# Mutating a minibinder against phosphoribosylglycinamide formyltransferase 1

The target was phosphoribosylglycinamide formyltransferase 1 from Silvanigrellales.

Target sequence: MIVVLASGTGTNFEAIADAFPNKVKALICNIENAKVIAKAKQRNIPSYVVPHKNFISRNEHEIALLQSIKHLTDIKVIVLAGYMRVLTNIFFNEINKFSFPPLLINLHPAPLHLYKGAHAYEYAVDNKVTNWGLTVHEVIPELDSGKILNFISFPVFPFENTEQLKERVRPLEHQLLIKSIKKIISQENVTL

Starting binder sequence: MSIFLEYFEEFKEAEELDDAEFRFGFILLRMILLGFKEISEQLMEAYEAMEEALKTGEEEEVVQDFKESVLEILEANEEEILRVEEEFDS

Folding the sequences together gives this model.
Amino acid sequence: MIVVLASGTGTNFEAIADAFPNKVKALICNIENAKVIAKAKQRNIPSYVVPHKNFISRNEHEIALLQSIKHLTDIKVIVLAGYMRVLTNIFFNEINKFSFPPLLINLHPAPLHLYKGAHAYEYAVDNKVTNWGLTVHEVIPELDSGKILNFISFPVFPFENTEQLKERVRPLEHQLLIKSIKKIISQENVTL
Amino acid sequence: MSIFLEYFEEFKEAEELDDAEFRFGFILLRMILLGFKEISEQLMEAYEAMEEALKTGEEEEVVQDFKESVLEILEANEEEILRVEEEFDS
């Protein structure tokens, strides 16, 4: 029902897996020995490690990512949870070959209209913003340009450095992402 | 298990300014997420009052006053917070 793409520590993966018992059907990871792989094993969730460095092209890698899960039926949503590579048109072309193409979603740790780049928390602290936000959005070929599914705005405190801001906001990332997934799963094939 | 109650307990245990501010931040975000606009504004007012008081006051006393203000806001609304939280998390 749920598939997660990740590259790293997998704190969002853990939160999703714990919130949706028996509904996370696979983890796909592009990095060998990423911490998220062990977290999937601990939860008896199949993990498919598809290292991008093993492929000549991004196209071949993206085809392989989806090949790893083509046997799964009834995938409703694919969650990019700390996945560190930009998906190309090939990924979307392949996903559309599924009988019922899943919705792809991502959490971007910024107000999407204000900041679309990496290192969003560092940017917020470096620019001394007084308010920031989290965006859950549909993933389309244009980077960080898909339909906004959920958004939340919050203050940033003058005492906070980047690590403190990340630590304070991380549970909110999890909670907002879980809320978004609940809506998608409960209303099969319904746009939020 | 109540996320709000966990955050509230951690805030009550905070004794130093840095820890109290940090724990306050989790509570604030939870109130915003649950849609408690008025409570969130009251919490921010308490935080801003603490920042102003730190300019001239003794840190230990200012932190205690801040904690008392936050406790008063949250305790006055605890039943409603828990009710909304239960529905939100279900």

Every structure and binding outcome here came from computation; none was measured.

1. Against the reference (the best binder so far, initially the starting design), mutating glutamate 10 to lysine, leucine 29 to asparagine and arginine 30 to glutamine likely tied on predicted binding. Binder position 10 made no lasting contact either way. On helix 2, Leu29 had nestled among target Phe154, Arg168, Val169 and Leu172; Asn29 kept Leu172 and hydrogen-bonded to Arg168, perhaps offsetting the lost packing. Gln30 gave up the hydrogen bond to target Gln175. None of the mutations was kept.

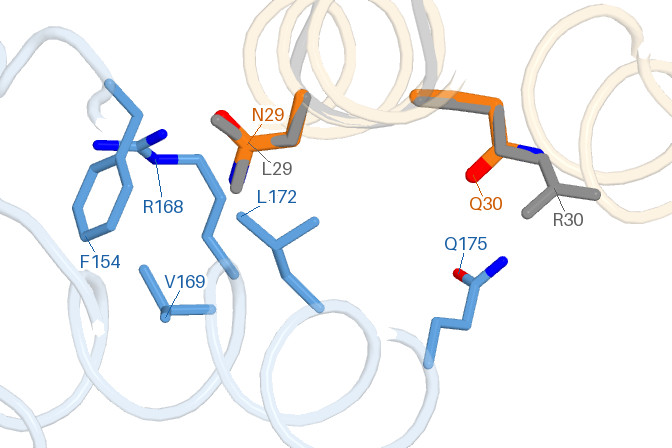
Leucine 29 to asparagine and arginine 30 to glutamine, with old side chains gray, new ones orange, and target Phe154, Arg168, Val169, Leu172 and Gln175 blue. Here and below, any dashes link polar atoms that lie close in one sampled model; the discussion ignores those that don't recur across predictions.

2. In terms of modelled binding, serine 90 to threonine left the binder on par with the reference and was not retained. Both small hydroxyl-bearing residues, at the binder's C-terminal tip, only grazed target Lys182.

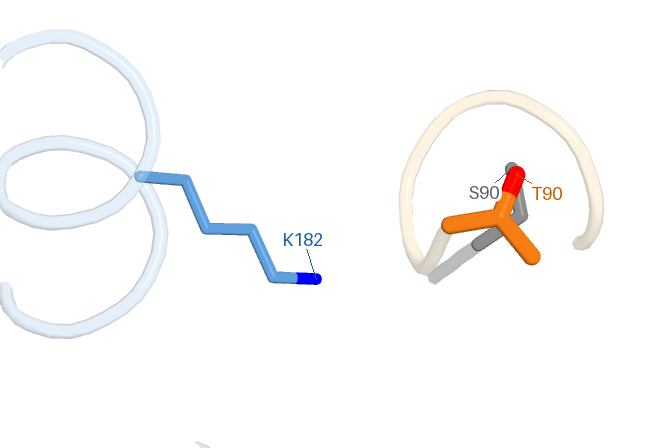
Serine 90 to threonine beside target Lys182.

3. Glutamate 21 to phenylalanine, leucine 28 to tyrosine and phenylalanine 88 to glutamine were together predicted to be severely detrimental to binding. In the reference, binder Glu21 lay against target Phe159, Leu28 against target Pro155 and Phe157, and Phe88, on helix 4, against target Lys179. The mutant could not be placed reliably on the target, so neither new contacts nor a culprit could be identified.

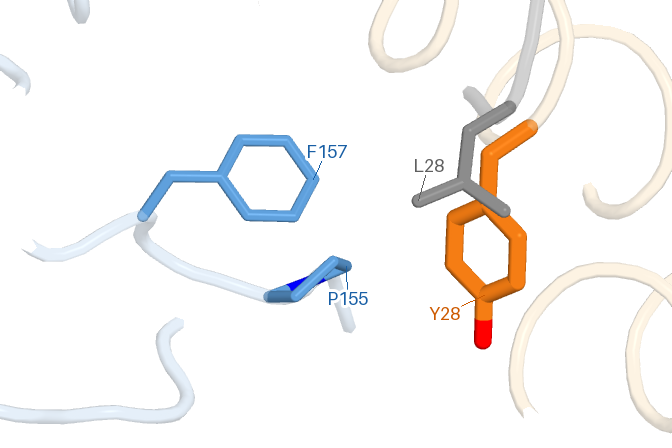
Leucine 28 to tyrosine with target Pro155 and Phe157.

4. For glutamate 21 to valine, glycine 25 to tyrosine and leucine 33 to glutamine, the computed binding verdict was strongly unfavorable. All three sat on binder helix 2, where Glu21 had met target Phe159, Gly25 had skimmed Phe157 and Arg168, and Leu33 had covered Ile152, Leu172 and Gln175. No trustworthy complex emerged. Added bulk at 25 and polarity at 33 were both plausible causes.

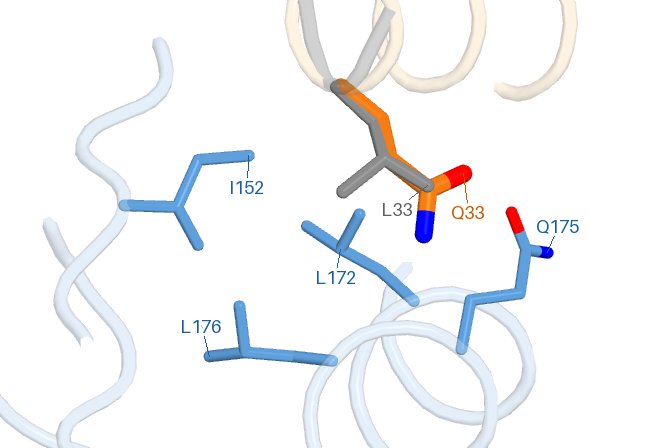
Leucine 33 to glutamine, superimposed on the reference pose, with target Ile152, Leu172, Gln175 and Leu176.

5. The short version for leucine 28 to arginine, glutamate 51 to arginine and phenylalanine 88 to tyrosine: much worse predicted binding. The mutant's position on the target was uncertain. Binder Glu51 had made no stable contact, while a charge at 28 would seem ill suited to nonpolar target Pro155 and Phe157. The added hydroxyl at 88, near target Lys179, could not be ruled out.

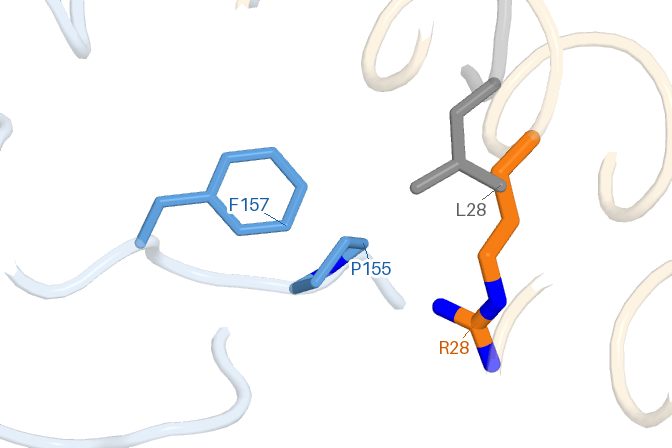
Leucine 28 to arginine with target Pro155 and Phe157.

6. The glycine 25 to proline mutation sharply reduced predicted affinity. Proline pressed against target Phe157 and Arg168, which glycine had only brushed. It may have crowded this close approach or, lacking a backbone amide hydrogen, strained binder helix 2.

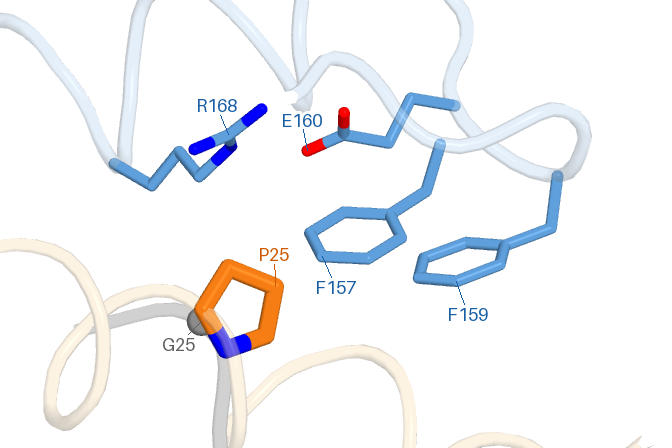
Glycine 25 to proline among target Phe157, Phe159, Glu160 and Arg168.

7. Against the reference, glycine 25 to tyrosine alone lost heavily on predicted binding. The tyrosine hydrogen-bonded to the backbone of target Pro155 and contacted Phe157, Glu160 and Arg168. Around it, binder Phe22 and Arg30 gained packing against target Arg168 and Gln175, respectively, but binder Phe24 lost Phe157 and Leu29 lost Arg168. The ring apparently made its contacts at the expense of the surrounding fit.

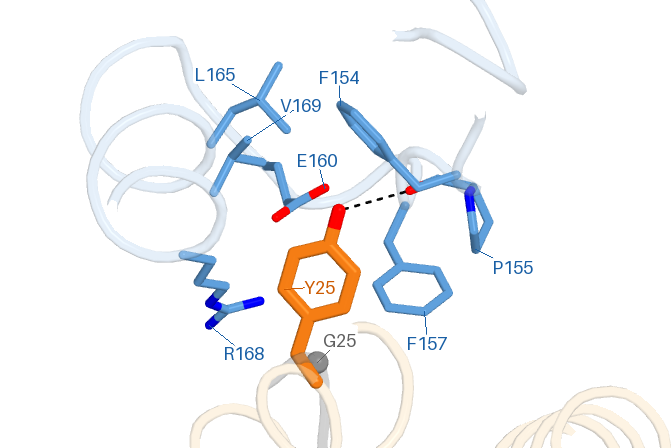
Glycine 25 to tyrosine amid target residues including Pro155, Phe157, Glu160 and Arg168.

8. In terms of expected binding, leucine 33 to phenylalanine made the binder superior to the reference. Phe33 preserved the contacts with target Ile152, Leu172 and Gln175 and also reached Lys179, suggesting that the larger ring covered this partly hydrophobic patch more fully. Binder Arg30 gained packing against target Gln175, and a backbone hydrogen bond to target Lys182 passed from binder Asp89 to Phe88. This mutant became the reference.

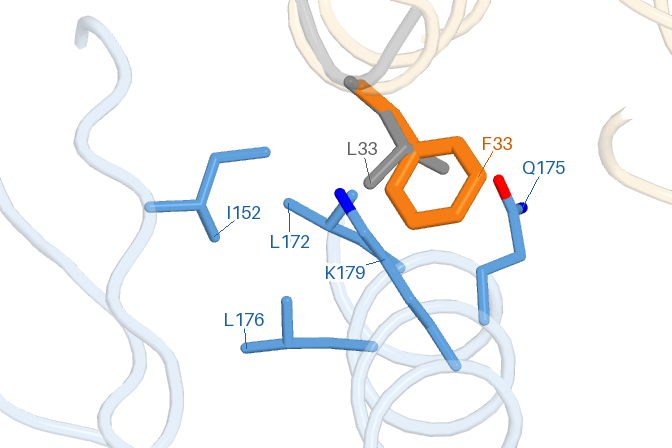
Leucine 33 to phenylalanine with target Ile152, Leu172, Gln175, Leu176 and Lys179.

9. Tyrosine 7 to tryptophan, isoleucine 32 to tyrosine and tyrosine 47 to leucine were predicted, relative to the new reference, to be detrimental to binding. Binder Trp7 firmed up a glancing contact with target Pro171, Tyr32 kept target Phe154 but traded Ile152 for Pro155, and Leu47 still met target Phe157. Binder Phe22 and Phe26 lost target Gln164 and Glu167, respectively, and Ser90 lost a backbone hydrogen bond to target Lys182. The larger rings may have shifted the binder, though no mutation was isolated.

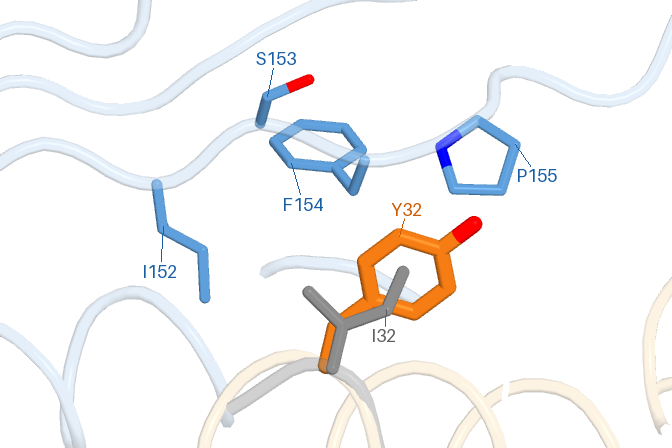
Isoleucine 32 to tyrosine beside target Ile152, Ser153, Phe154 and Pro155.

10. For isoleucine 32 to serine, the modelled binding verdict was strongly unfavorable. Isoleucine had rested on Ile152 and Phe154 of the target strand; serine scarcely reached Ile152, and binder Met44 lost target Pro155. A small polar side chain presumably left this hydrophobic surface poorly covered.

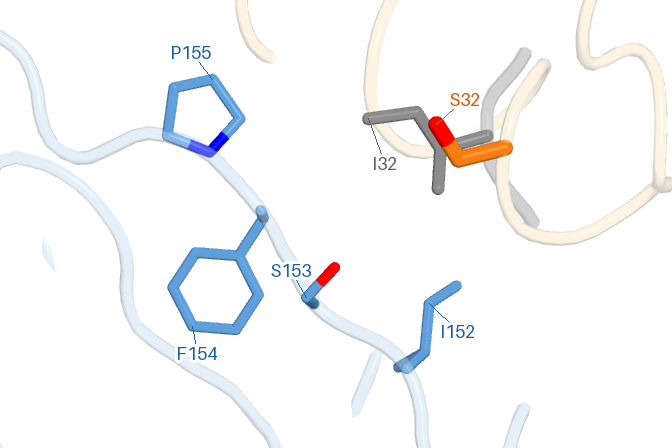
Isoleucine 32 to serine beside target Ile152, Ser153, Phe154 and Pro155.

11. The short version for glutamate 21 to asparagine: likely no change in predicted binding, so the reference stood. Both side chains leaned on target Phe159, suggesting that the negative charge was dispensable.

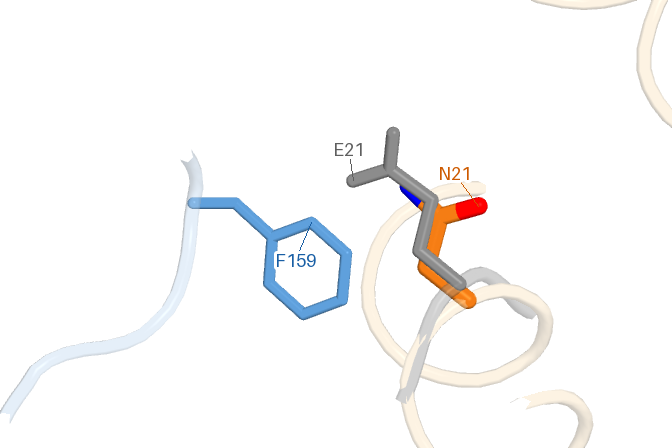
Glutamate 21 to asparagine next to target Phe159.

12. The glutamate 21 to phenylalanine mutation was about neutral for computed affinity and was not kept. The ring contacted target Phe157 as well as Phe159, but binder Phe22, Phe24 and Phe26 lost target Gln164, Phe157 and Glu167, respectively, possibly cancelling any gain. Although the reference had since changed, this pointed to position 28 or 88 as the trouble in mutant 3.

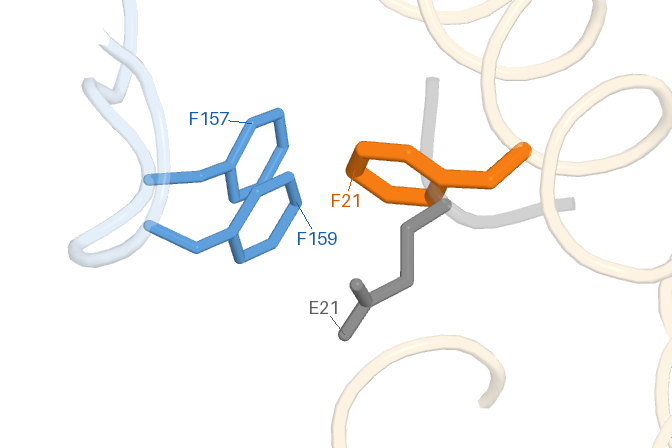
Glutamate 21 to phenylalanine next to target Phe157 and Phe159.

13. Against the reference, phenylalanine 22 to asparagine, glycine 25 to valine and tyrosine 47 to leucine lost on predicted binding. Binder Asn22 exchanged packing against target Gln164 and Glu167 for packing and a hydrogen bond with Arg168. Val25 pressed against target Phe157, Phe159 and Arg168, and Leu47 retained target Phe157. Binder Phe24 lost Phe157, as it had with Tyr25, hinting again at crowding, although the other mutations could have contributed.

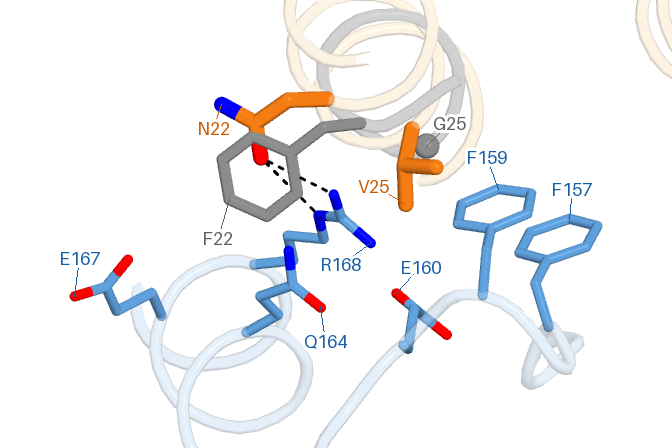
Glycine 25 to valine and phenylalanine 22 to asparagine amid target residues including Phe157, Phe159, Gln164, Glu167 and Arg168.

14. In terms of modelled binding, arginine 30 to serine, phenylalanine 33 to threonine and phenylalanine 88 to glutamine made the binder far inferior to the reference. The original residues had together engaged target Ile152, Leu172, Gln175, Lys179 and Lys182. Removing two aromatic rings probably stripped away much of that packing, but there was no dependable bound structure to check.

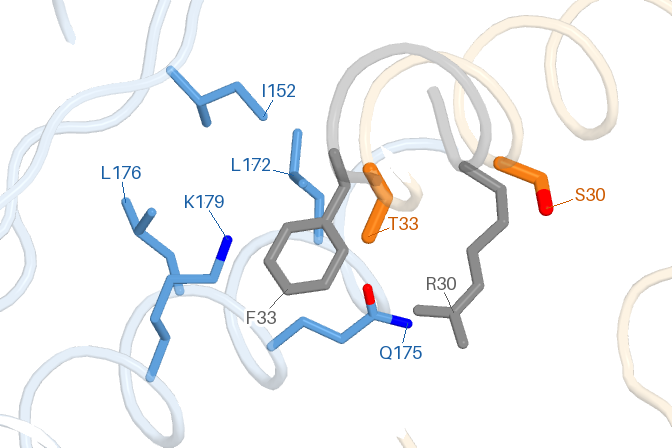
Phenylalanine 33 to threonine and arginine 30 to serine with target Ile152, Leu172, Gln175, Leu176 and Lys179.

15. Leucine 28 to tryptophan, methionine 44 to tyrosine and tyrosine 47 to isoleucine were predicted to be severely detrimental to binding relative to the reference. Binder Leu28 and helix 3 residue Met44 had shared target Pro155 and Phe157, with Tyr47 also touching the latter. Two bulkier side chains may have overfilled this cluster, though the mutant's placement was too uncertain to tell.

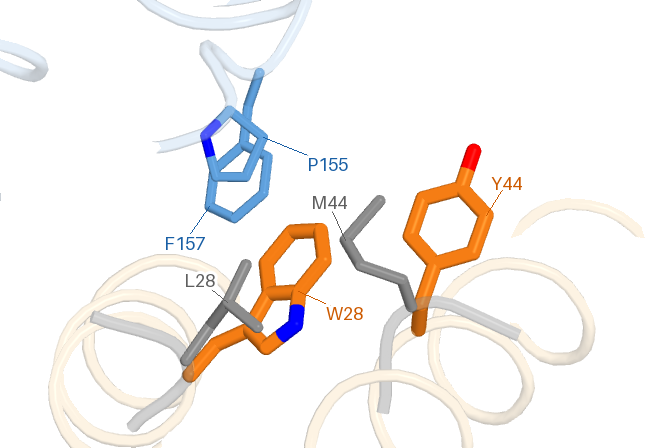
Leucine 28 to tryptophan and methionine 44 to tyrosine with target Pro155 and Phe157.

16. For isoleucine 3 to leucine, arginine 30 to glutamine and aspartate 89 to glutamine, the predicted binding verdict was favorable. On binder helix 1, Leu3 settled against target Gln175, which isoleucine had only grazed. Gln30 kept the hydrogen bond to Gln175 without arginine's packing, and position 89 still just brushed target Lys182. Binder Phe88 gained target Gln175 and Ile178, while Met44 lost target Pro155 and Ser90 its backbone hydrogen bond to Lys182. A snugger fit around Gln175 may explain the gain, but no single mutation could be credited. All three entered the reference.

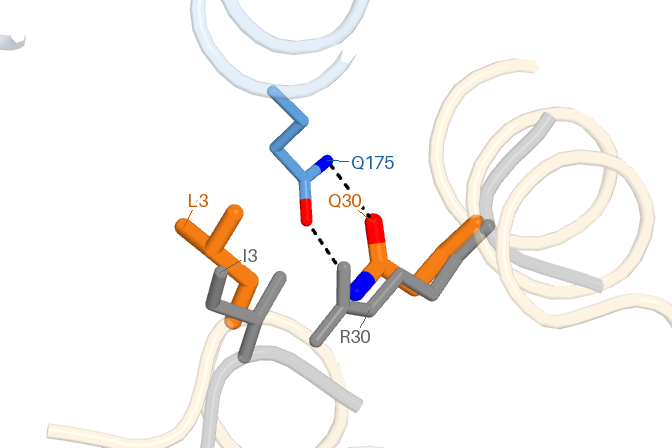
Arginine 30 to glutamine and isoleucine 3 to leucine around target Gln175.

17. The short version for phenylalanine 33 to serine: much worse expected binding. Serine hydrogen-bonded to target Gln175 but gave up the ring's packing against Ile152, Leu172, Gln175 and Lys179. Binder Leu3 and Gln30 also lost their interactions with Gln175, and Leu28 lost target Phe157. One hydrogen bond apparently could not replace a hydrophobic anchor.

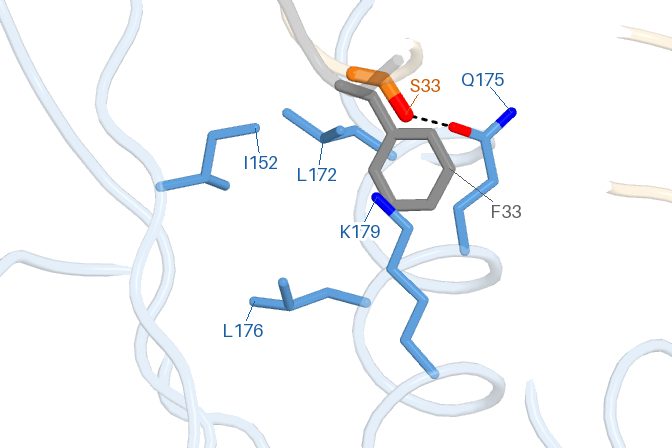
Phenylalanine 33 to serine with target Ile152, Leu172, Gln175, Leu176 and Lys179.

The best design was mutant 16, carrying isoleucine 3 to leucine, arginine 30 to glutamine, leucine 33 to phenylalanine and aspartate 89 to glutamine. It was predicted to bind far better than the starting design, with a confidently modelled interface.

Final binder sequence: MSLFLEYFEEFKEAEELDDAEFRFGFILLQMIFLGFKEISEQLMEAYEAMEEALKTGEEEEVVQDFKESVLEILEANEEEILRVEEEFQS

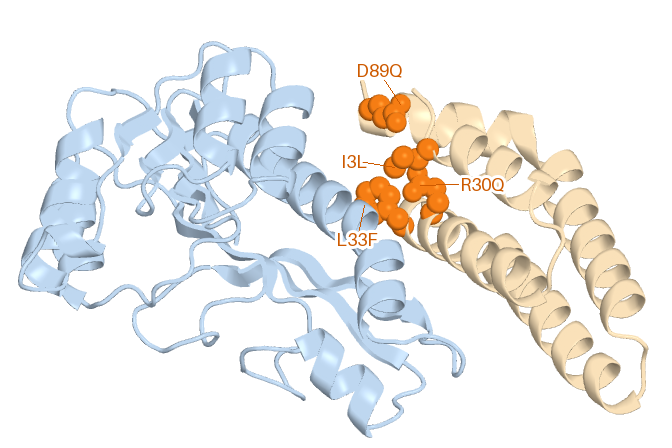
The final complex, with the target pale blue, the binder pale orange and side chains that differ from the start as orange spheres.

Against this target, the predictions favored a largely hydrophobic face on binder helix 2: phenylalanine at 33 against target Ile152, Leu172, Gln175 and Lys179, isoleucine at 32 on the target strand, and glycine at 25 opposite target Phe157 and Arg168. Binder Phe24, Leu28, Met44 and Tyr47 surrounded target Phe157, while Phe22, Phe26 and Leu29 lined the target helix. Binder Leu3, Phe88 and a hydrogen-bonding Gln30 gathered around target Gln175, though their evidence came only from combined mutations. Positions 21 and 90 tolerated the replacements tried singly, and position 29 accepted asparagine in combination.

The predictions disfavored small polar residues at 32 or 33 and every replacement tried for Gly25, even when it added contacts. Less certainly, because other mutations came along, they also argued against bulk or charge at 28 and against replacing Phe88.